The starting design is a 94-residue minibinder aimed at the bacterial endoribonuclease YbeY, and the modelling finds no convincing way to seat it on that target. All the structures here are computed, as is every verdict on whether a change strengthens, weakens or maintains binding. Each variant is built on the best design so far, the template, and compared with it.

Target sequence: MGSRSRGNQIAVASAGVRVPLGAKLLRQIVEAVLEKERKSGAMVNLTFLSAGRMRSLHRRAFGRSSLTDVIAFSLAHGGTVVGDIYICPQVARKNAKELGVRFREEIVRLVVHGTLHVLGYDHPEGEARQRSPMWLRQERYVRSLAS

Starting binder: MELLKKLSEKQEELAYLSFLIVLKNSLKAVESAEDPKEYILEAYEEQLKIQAEANIGFTKEEKDLFVPVIKEMLKAMSDDEFKELLKQMKKYSR

Structure prediction before any mutation:
């Protein structure tokens, strides 16, 4: 209810890319995950990037030349979480088509995924990803928040 | 004056945390740079500029305060301390 100095601060931006949800709903999705995970006082920036900018970020941060759908960075200090989530809608649209889901559902999934990474969840690559505790948690949120 | 000092302390903490996130999002480039401290300072300045243009995070006034603070911090940090910082950031990288 009260959200003054202890509330979460969530900023959403896009840089010339089309996103199938408005900023208000995107903030609400991040907020809902943070509240369910019992976090307050977090500062989270959610930014949607073109493919070119995402590729540059992927190379700069990890030395990888491939394009990816989401990258999340976070730190926790003194109980405060500060996080940055970057999503490429172009890759998300491709993912949605290949998976047979709506574009907006895939965006919700990536936002939830990035938020869980900000909170310190992780998962293995490839093989057992979909059985990880993080993935199962993610999908519960997606079912609740993508409706 | 007292209000300004309180805002500076809190914002210095937030500036430092945001600097650390920029360090994480540039970690491979910093590790490869000829002058890593100069590289990360420039990356930090550019990130704050992008955020201000997108109306995210800090105001222009906060940006003008934070860059000199981070610059002095990096200048005061020994090479060994900076290498230790990079080592800690690798533990938090994806």
């Amino acid at each position: 209810m009260g959200s003054r100095s202890r509330g979460n601060q969530i900023a959403v931006a896009s840089a010339g890319v089309r996103v199938p949800l408005g900023a208000k709903l995107l903030r609400q999705i991040v907020e809902a995950v943070l509240e369910k995970e019992r976090k307050s006082g977090a500062m989270v920036n959610l930014t949607f990037l073109s493919a070119g900018r995402m590729r540059s970020l992927h190379r700069r941060a990890f030395g990888r030349s491939s394009l990816t759908d989401v990258i999340a960075f976070s730190l926790a200090h003194g109980g405060t979480v500060v996080g940055d989530i970057y999503i490429c809608p172009q890759v998300a649209r491709k993912n949605a088509k290949e998976l047979g889901v709506r574009f907006r559902e895939e965006i919700v999934r990536l936002v939830v995924h990035g938020t869980l990474h900000v909170l310190g969840y992780d998962h293995p690559e490839g093989e057992a990803r979909q059985r990880s505790p993080m993935w199962l948690r993610q999908e519960r949120y997606v079912r609740s928040l993508a409706s | 004056m007292e209000l300004l000092k309180k805002l500076s302390e809190k914002q210095e903490e937030l500036a430092y945390l945001s600097f650390l996130i920029v360090l994480k999002n540039s970690l491979k480039a910093v590790e490869s740079a000829e002058d890593p401290k100069e590289y990360i300072l420039e990356a930090y300045e550019e990130q704050l500029k992008i955020q201000a243009e997108a109306n995210i995070g800090f105001t222009k006034e906060e940006k003008d305060l934070f860059v000199p603070v981070i610059k002095e911090m990096l200048k005061a940090m020994s090479d060994d301390e900076f290498k230790e910082l990079l080592k800690q950031m690798k533990k938090y990288s994806r």

The first substitution, Ile21 to Met in the binder's first helix, gives a predicted gain. The design now settles into a defined position, with Met21 against the target's Phe73, Ser74, Leu75 and Val82. Methionine is unbranched and more flexible than isoleucine, which may help it fit this largely hydrophobic patch of β-strands. This variant becomes the template.

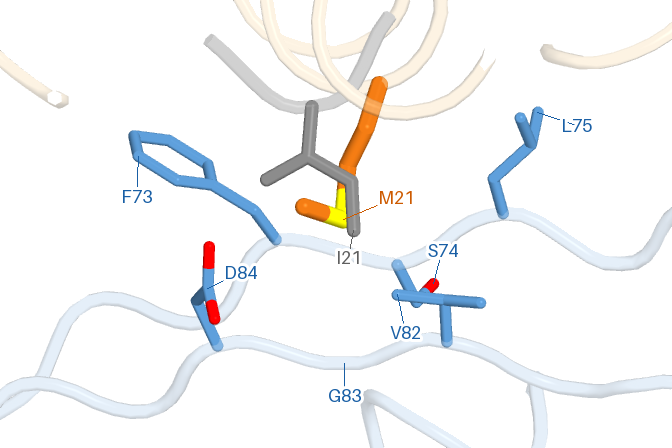
Ile21 to Met beside the target's Phe73, Ser74, Leu75 and Val82, with the old side chain in gray, the new one in orange and target residues in blue. Throughout, dashed lines are the polar contacts of just the one model drawn; the text goes by what most predictions agree on, which may be fewer bonds.

With Ile56 to Val, in a binder loop, predicted binding is essentially unchanged. The smaller side chain keeps the target's Ala11 and Ala13 but lets go of Val12 and Asn45. The binder also shifts, trading one set of contacts around the target's Arg60 for another, so gains and losses may cancel. The template keeps Ile56.

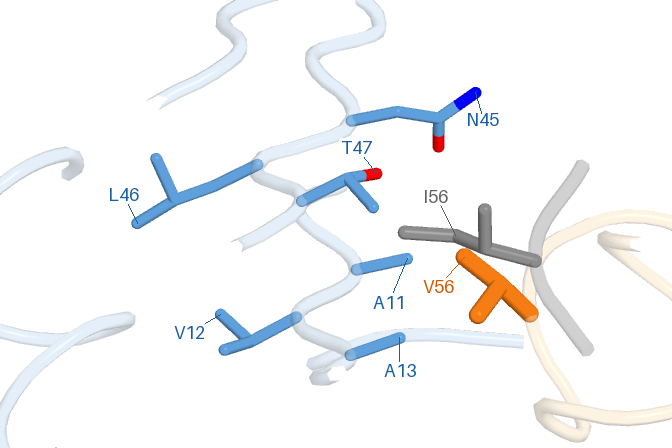
Ile56 to Val near the target's Ala11, Val12, Ala13 and Asn45.

Tyr39 to Phe, in the second helix, is predicted to bind far better. The tyrosine donated a hydrogen bond to the backbone of the target's Arg60, whereas phenylalanine lays its ring against Arg60, Ala61 and Gly63. Losing the hydroxyl seems to let the ring nestle against the end of this target helix. Elsewhere, the binder's Lys24 gains a hydrogen bond to Ser74, and its Ala43 and Glu46 pack against Ala61 and Leu57, respectively. Phe39 joins Met21 in the template.

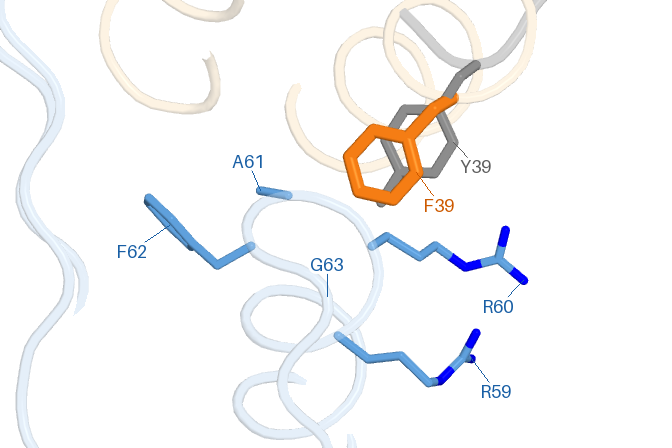
Tyr39 to Phe alongside the target's Arg60, Ala61 and Gly63.

Changing Gln47 to Asn, also in the second helix, brings a large predicted loss. Gln47 hydrogen-bonds to the target's Asp84 and Tyr86 and rests against the tyrosine ring, but the variant can no longer be placed reliably. Asparagine offers the same amide on a chain one carbon shorter, so reach is the likely problem.

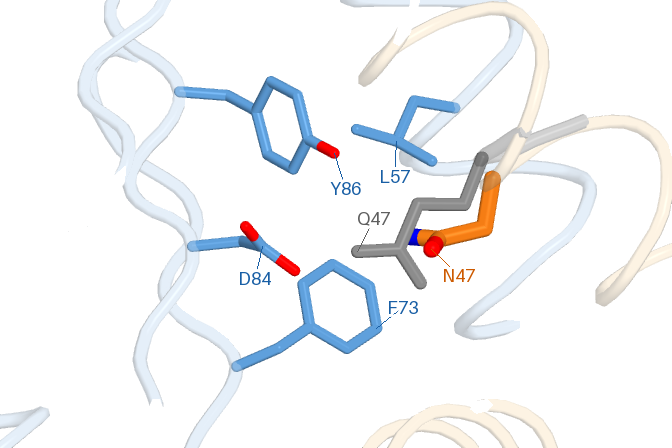
Gln47 to Asn near the target's Asp84 and Tyr86, with the variant laid onto the template's pose.

Combining Gln47 to Asn with Gly57 to Asn is predicted to destabilize the complex severely. Asn47 only grazes the target's Tyr86 and makes neither of glutamine's hydrogen bonds. In the loop, Asn57 turns a glancing contact with the target's Asn45 into a hydrogen bond, but the binder shifts and its first helix loses its hydrogen bonds to Ser74. The new loop contact evidently cannot rescue the shortened side chain at 47.

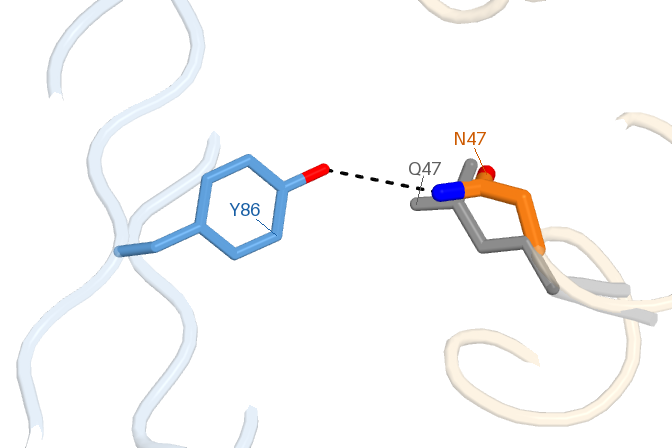
Gln47 to Asn beside the target's Tyr86, with the template laid onto the new pose.

Predicted binding is sharply reduced by Asn25 to Glu, in the first helix. Asn25 lies against the target's Phe73 and hydrogen-bonds to the backbone of Ser74. In the shifted complex, glutamate keeps Phe73 and finds hydrogen bonds to Tyr86 and the Ala61 backbone, but it also comes close to the target's Asp84. The longer side chain probably carries its negative charge into range of that carboxylate, and the neighbouring binder residues Lys24 and Ser26 lose hydrogen bonds too.

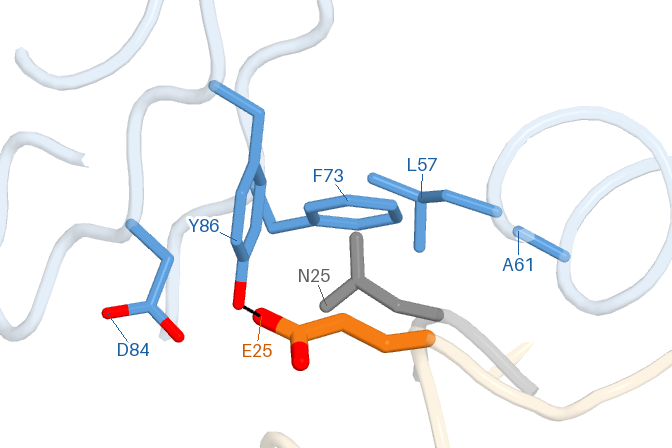
Asn25 to Glu among the target's Ala61, Phe73, Asp84 and Tyr86, with the template laid onto the new pose.

Ile50 to Val, in the second helix, is predicted to bind much worse. Isoleucine fills a space between the target's Leu49, Arg53, Leu57 and Tyr86, while valine reaches only Leu49 and Tyr86. The binder's Phe39 also comes away from Arg60. The difference is a single methylene group, which suggests that this hydrophobic site needs to be well filled.

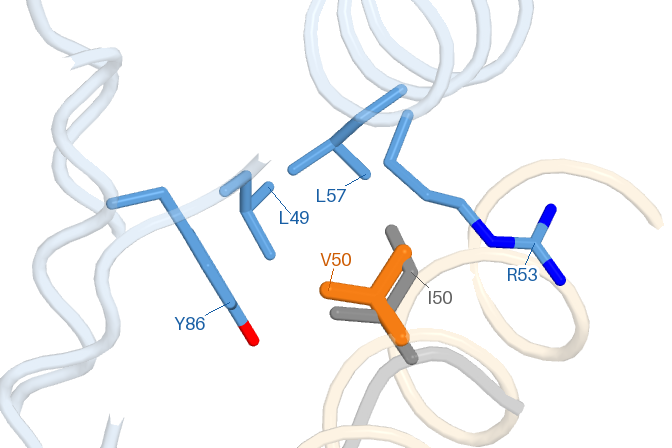
Ile50 to Val amid the target's Leu49, Arg53, Leu57 and Tyr86.

Making Glu46 to Lys and Gln51 to Ile together results in a heavy predicted loss. Glu46 forms salt bridges with the target's Arg53 and Arg60 and hydrogen-bonds to Ser56, while Gln51 hydrogen-bonds to Asp84 and Tyr86. Neither replacement keeps a stable contact, and the binder moves. Lysine would face repulsion from the arginines, and isoleucine's side chain cannot form hydrogen bonds, so either could be responsible.

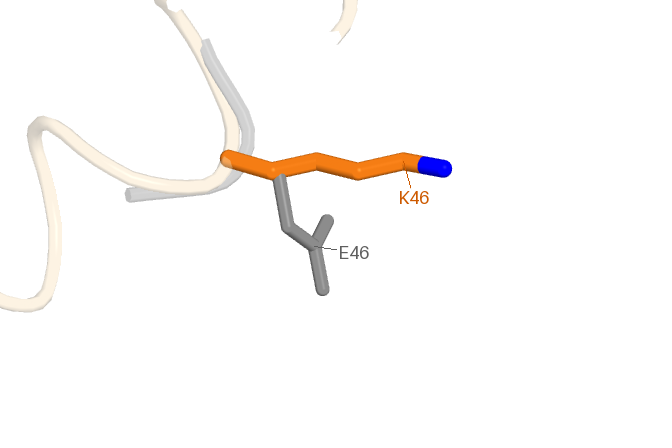
Glu46 to Lys, with the template laid onto the new pose and no target residue near enough to draw.

Phe39 to Ala is predicted to destabilize the complex strongly. The ring's packing against the target's Arg60, Ala61 and Gly63 disappears, and alanine makes no lasting contact in its place. The binder shifts, and Lys24, Asn25 and Ser26 in its first helix lose hydrogen bonds to the target. Together with the tyrosine result, this suggests that position 39 needs a large, nonpolar surface.

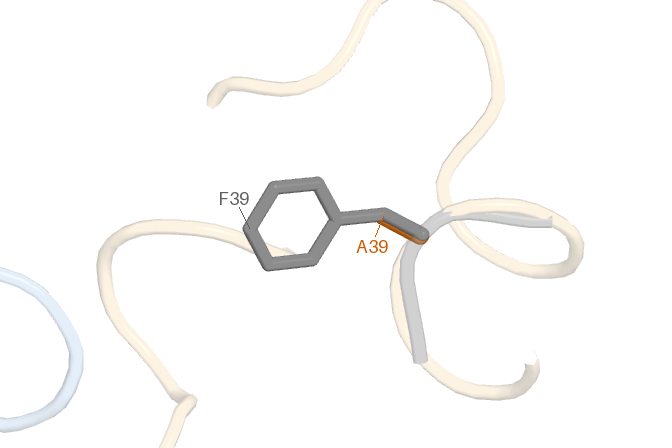
Phe39 to Ala, with the template laid onto the new pose and no target residue within drawing range.

For Met21 to Tyr with Gln51 to Ser, predicted binding is greatly reduced. No reliable complex emerges, so there are no new contacts to inspect. A rigid aromatic ring may not fit where methionine lies against the target's Phe73 and Leu75, and serine may be too short to reach Asp84 and Tyr86. The pair does not reveal which matters more.

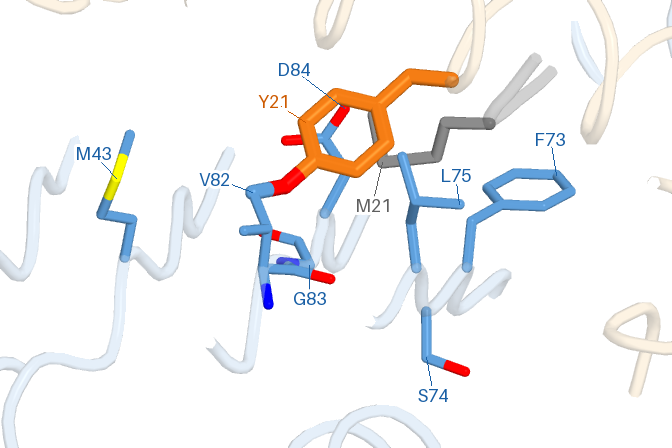
Met21 to Tyr near the target's Phe73, Ser74, Leu75 and Val82.

Lys24 to Trp together with Glu42 to Tyr is predicted to bind far worse. In the template, Lys24 hydrogen-bonds to the side chain and backbone of the target's Ser74, and Glu42 forms a salt bridge with Arg60. With aromatics at both positions, the binder has no dependable placement. Added bulk or lost polar contacts could be the cause, and neither substitution can be singled out.

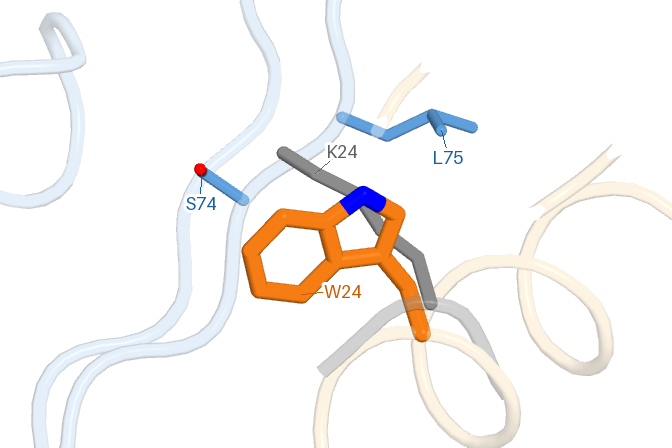
Lys24 to Trp beside the target's Ser74 and Leu75, with the variant laid onto the template's pose.

Ser8 to Asn paired with Glu42 to Gly improves predicted binding. Position 8, in a binder loop, has no steady contact with the target before or after. Gly42 gives up the salt bridge and only brushes the target's Arg60. These contacts do not explain the gain, and neither substitution can take the credit alone, but the salt bridge from position 42 appears dispensable. Both substitutions enter the template.

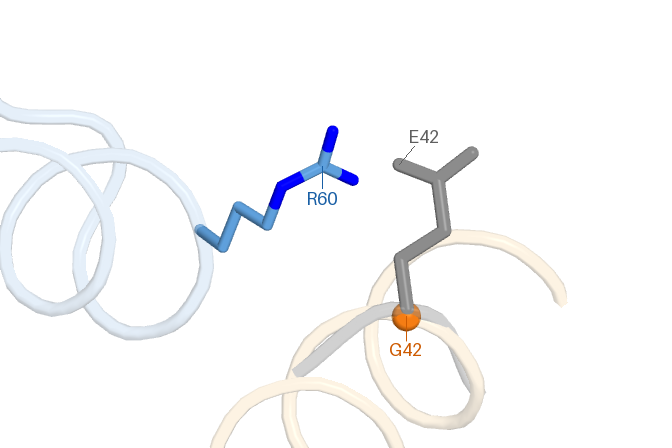
Glu42 to Gly next to the target's Arg60.

With Glu53 to Asp and Gly57 to Asn, predicted binding is reduced. The binder's Asp53, in the second helix, preserves the salt bridge to the target's Arg53, and Asn57 packs against Asn45, which glycine scarcely touched. However, the binder's Gln47 no longer rests on Tyr86. Glycine allows backbone shapes that other residues resist, so replacing it may strain the loop, though this pair alone cannot establish that.

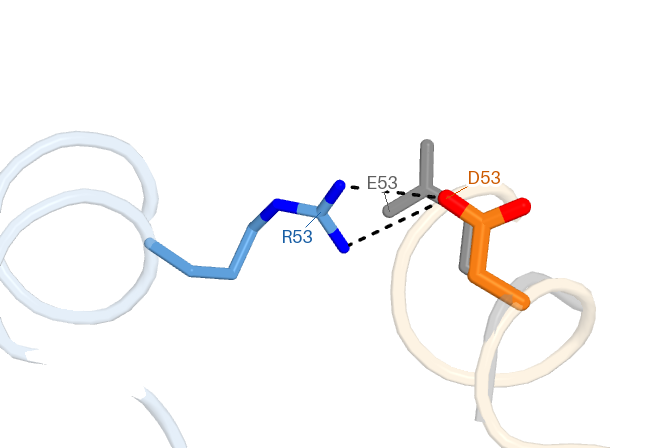
Glu53 to Asp facing the target's Arg53.

Ile56 to Val, tried again on the current template, gives a predicted loss. Valine keeps the target's Ala11, Ala13 and Asn45 and picks up Thr47, but loses Val12. The same substitution was neutral earlier, when the binder shifted and made other contacts. Isoleucine's extra reach may count for more in the present arrangement, a reminder that a substitution's effect depends on its background.

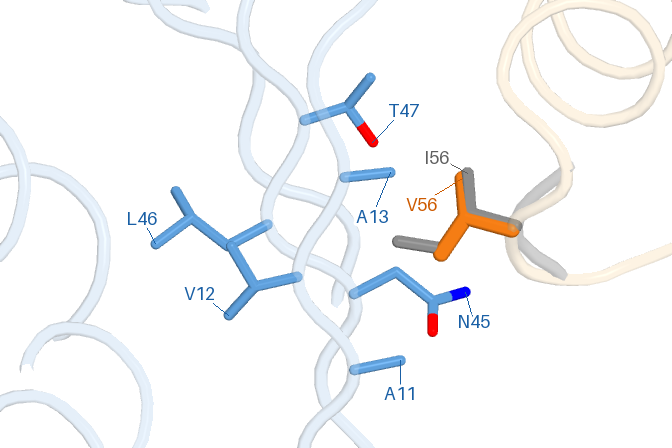
Ile56 to Val beside the target's Ala11, Val12, Ala13, Asn45 and Thr47.

On its own, Glu53 to Asp leaves predicted binding about the same. Either acid forms the salt bridge with the target's Arg53, whose long, flexible side chain can presumably accommodate the difference. This points to Gly57 to Asn, alone or in combination, as the source of the earlier pair's loss. The template retains Glu53.

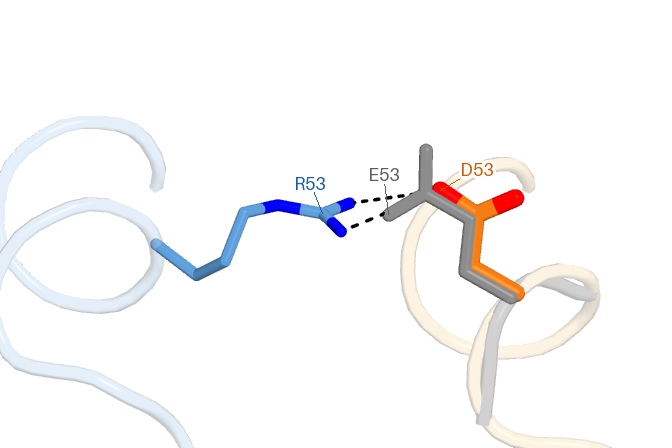
Glu53 to Asp with the target's Arg53.

Ala43 to Leu combined with Glu53 to Asp produces a large predicted loss. Ala43, in the second helix, sits against the target's Ala61, whereas leucine merely skims Arg60. The binder's Phe39 loses its packing on Arg60 and Ala61, and Asp53 no longer holds its salt bridge. Since Asp53 was tolerated alone, leucine is the likelier cause, perhaps wedging apart two closely fitted helices.

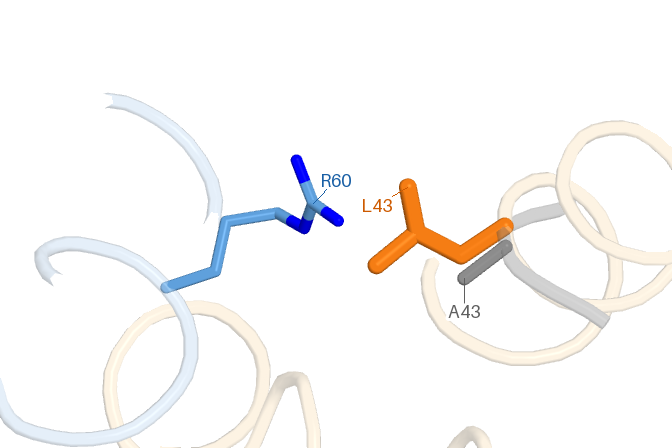
Ala43 to Leu near the target's Arg60, with the template laid onto the new pose.

Predicted binding holds roughly steady with Asn25 to Asp. Like asparagine, aspartate lies against the target's Phe73 and hydrogen-bonds to the Ser74 backbone, although the binder's Lys24 exchanges a hydrogen bond to Ser74 for packing on Leu75. A negative charge is therefore tolerated here, suggesting that glutamate's trouble came from its length and where that put the charge. The template keeps Asn25.

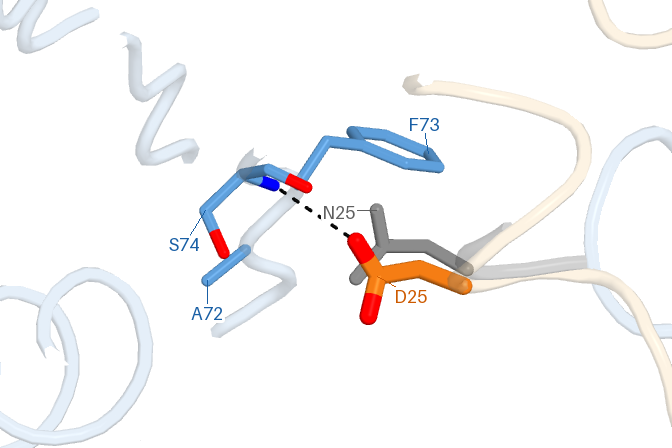
Asn25 to Asp beside the target's Ala72, Phe73 and Ser74.

The best design overall carries Ile21 to Met, Tyr39 to Phe, Ser8 to Asn and Glu42 to Gly. It is predicted to bind far better than the starting design, with a confidently modelled interface.

Final binder: MELLKKLNEKQEELAYLSFLMVLKNSLKAVESAEDPKEFILGAYEEQLKIQAEANIGFTKEEKDLFVPVIKEMLKAMSDDEFKELLKQMKKYSR

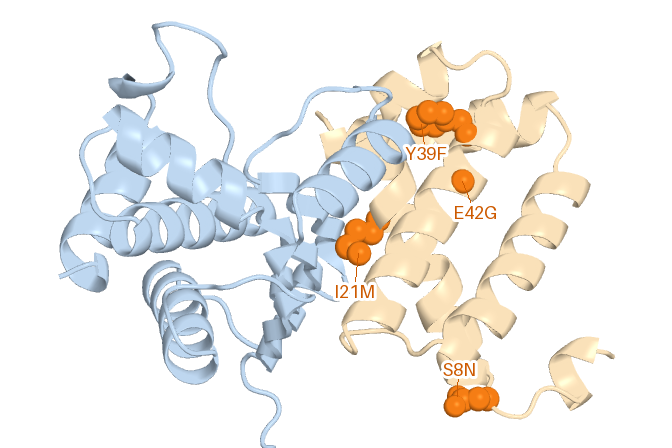
The whole final complex, with the target in pale blue, the binder in pale orange and side chains that differ from the start as orange spheres.

The predictions favor a binder that fits closely against both YbeY's strands and the adjacent helix. For packing, they favor flexible methionine at binder position 21 against the target's Phe73, Leu75 and Val82, and phenylalanine at 39 against Arg60 through Gly63. Isoleucine is preferred at 50, between the target's Leu49, Leu57 and Tyr86, and at 56, over Ala11 through Ala13. Position 43, facing the target's Ala61, appears best kept small.

Among the polar contacts, the predictions favor glutamine at binder position 47 to reach the target's Asp84 and Tyr86, short asparagine or aspartate at 25 beside Ser74, and either acid at 53 for Arg53. The binder's Lys24, Glu46, Gln51 and Gly57 also look worth keeping, though they were only changed in pairs. The things to avoid are trimming the side chains at 39, 47, 50 and 56, extending an acid from 25 toward the target's Asp84, and probably adding bulk at 43 or a positive charge between the target's Arg53 and Arg60.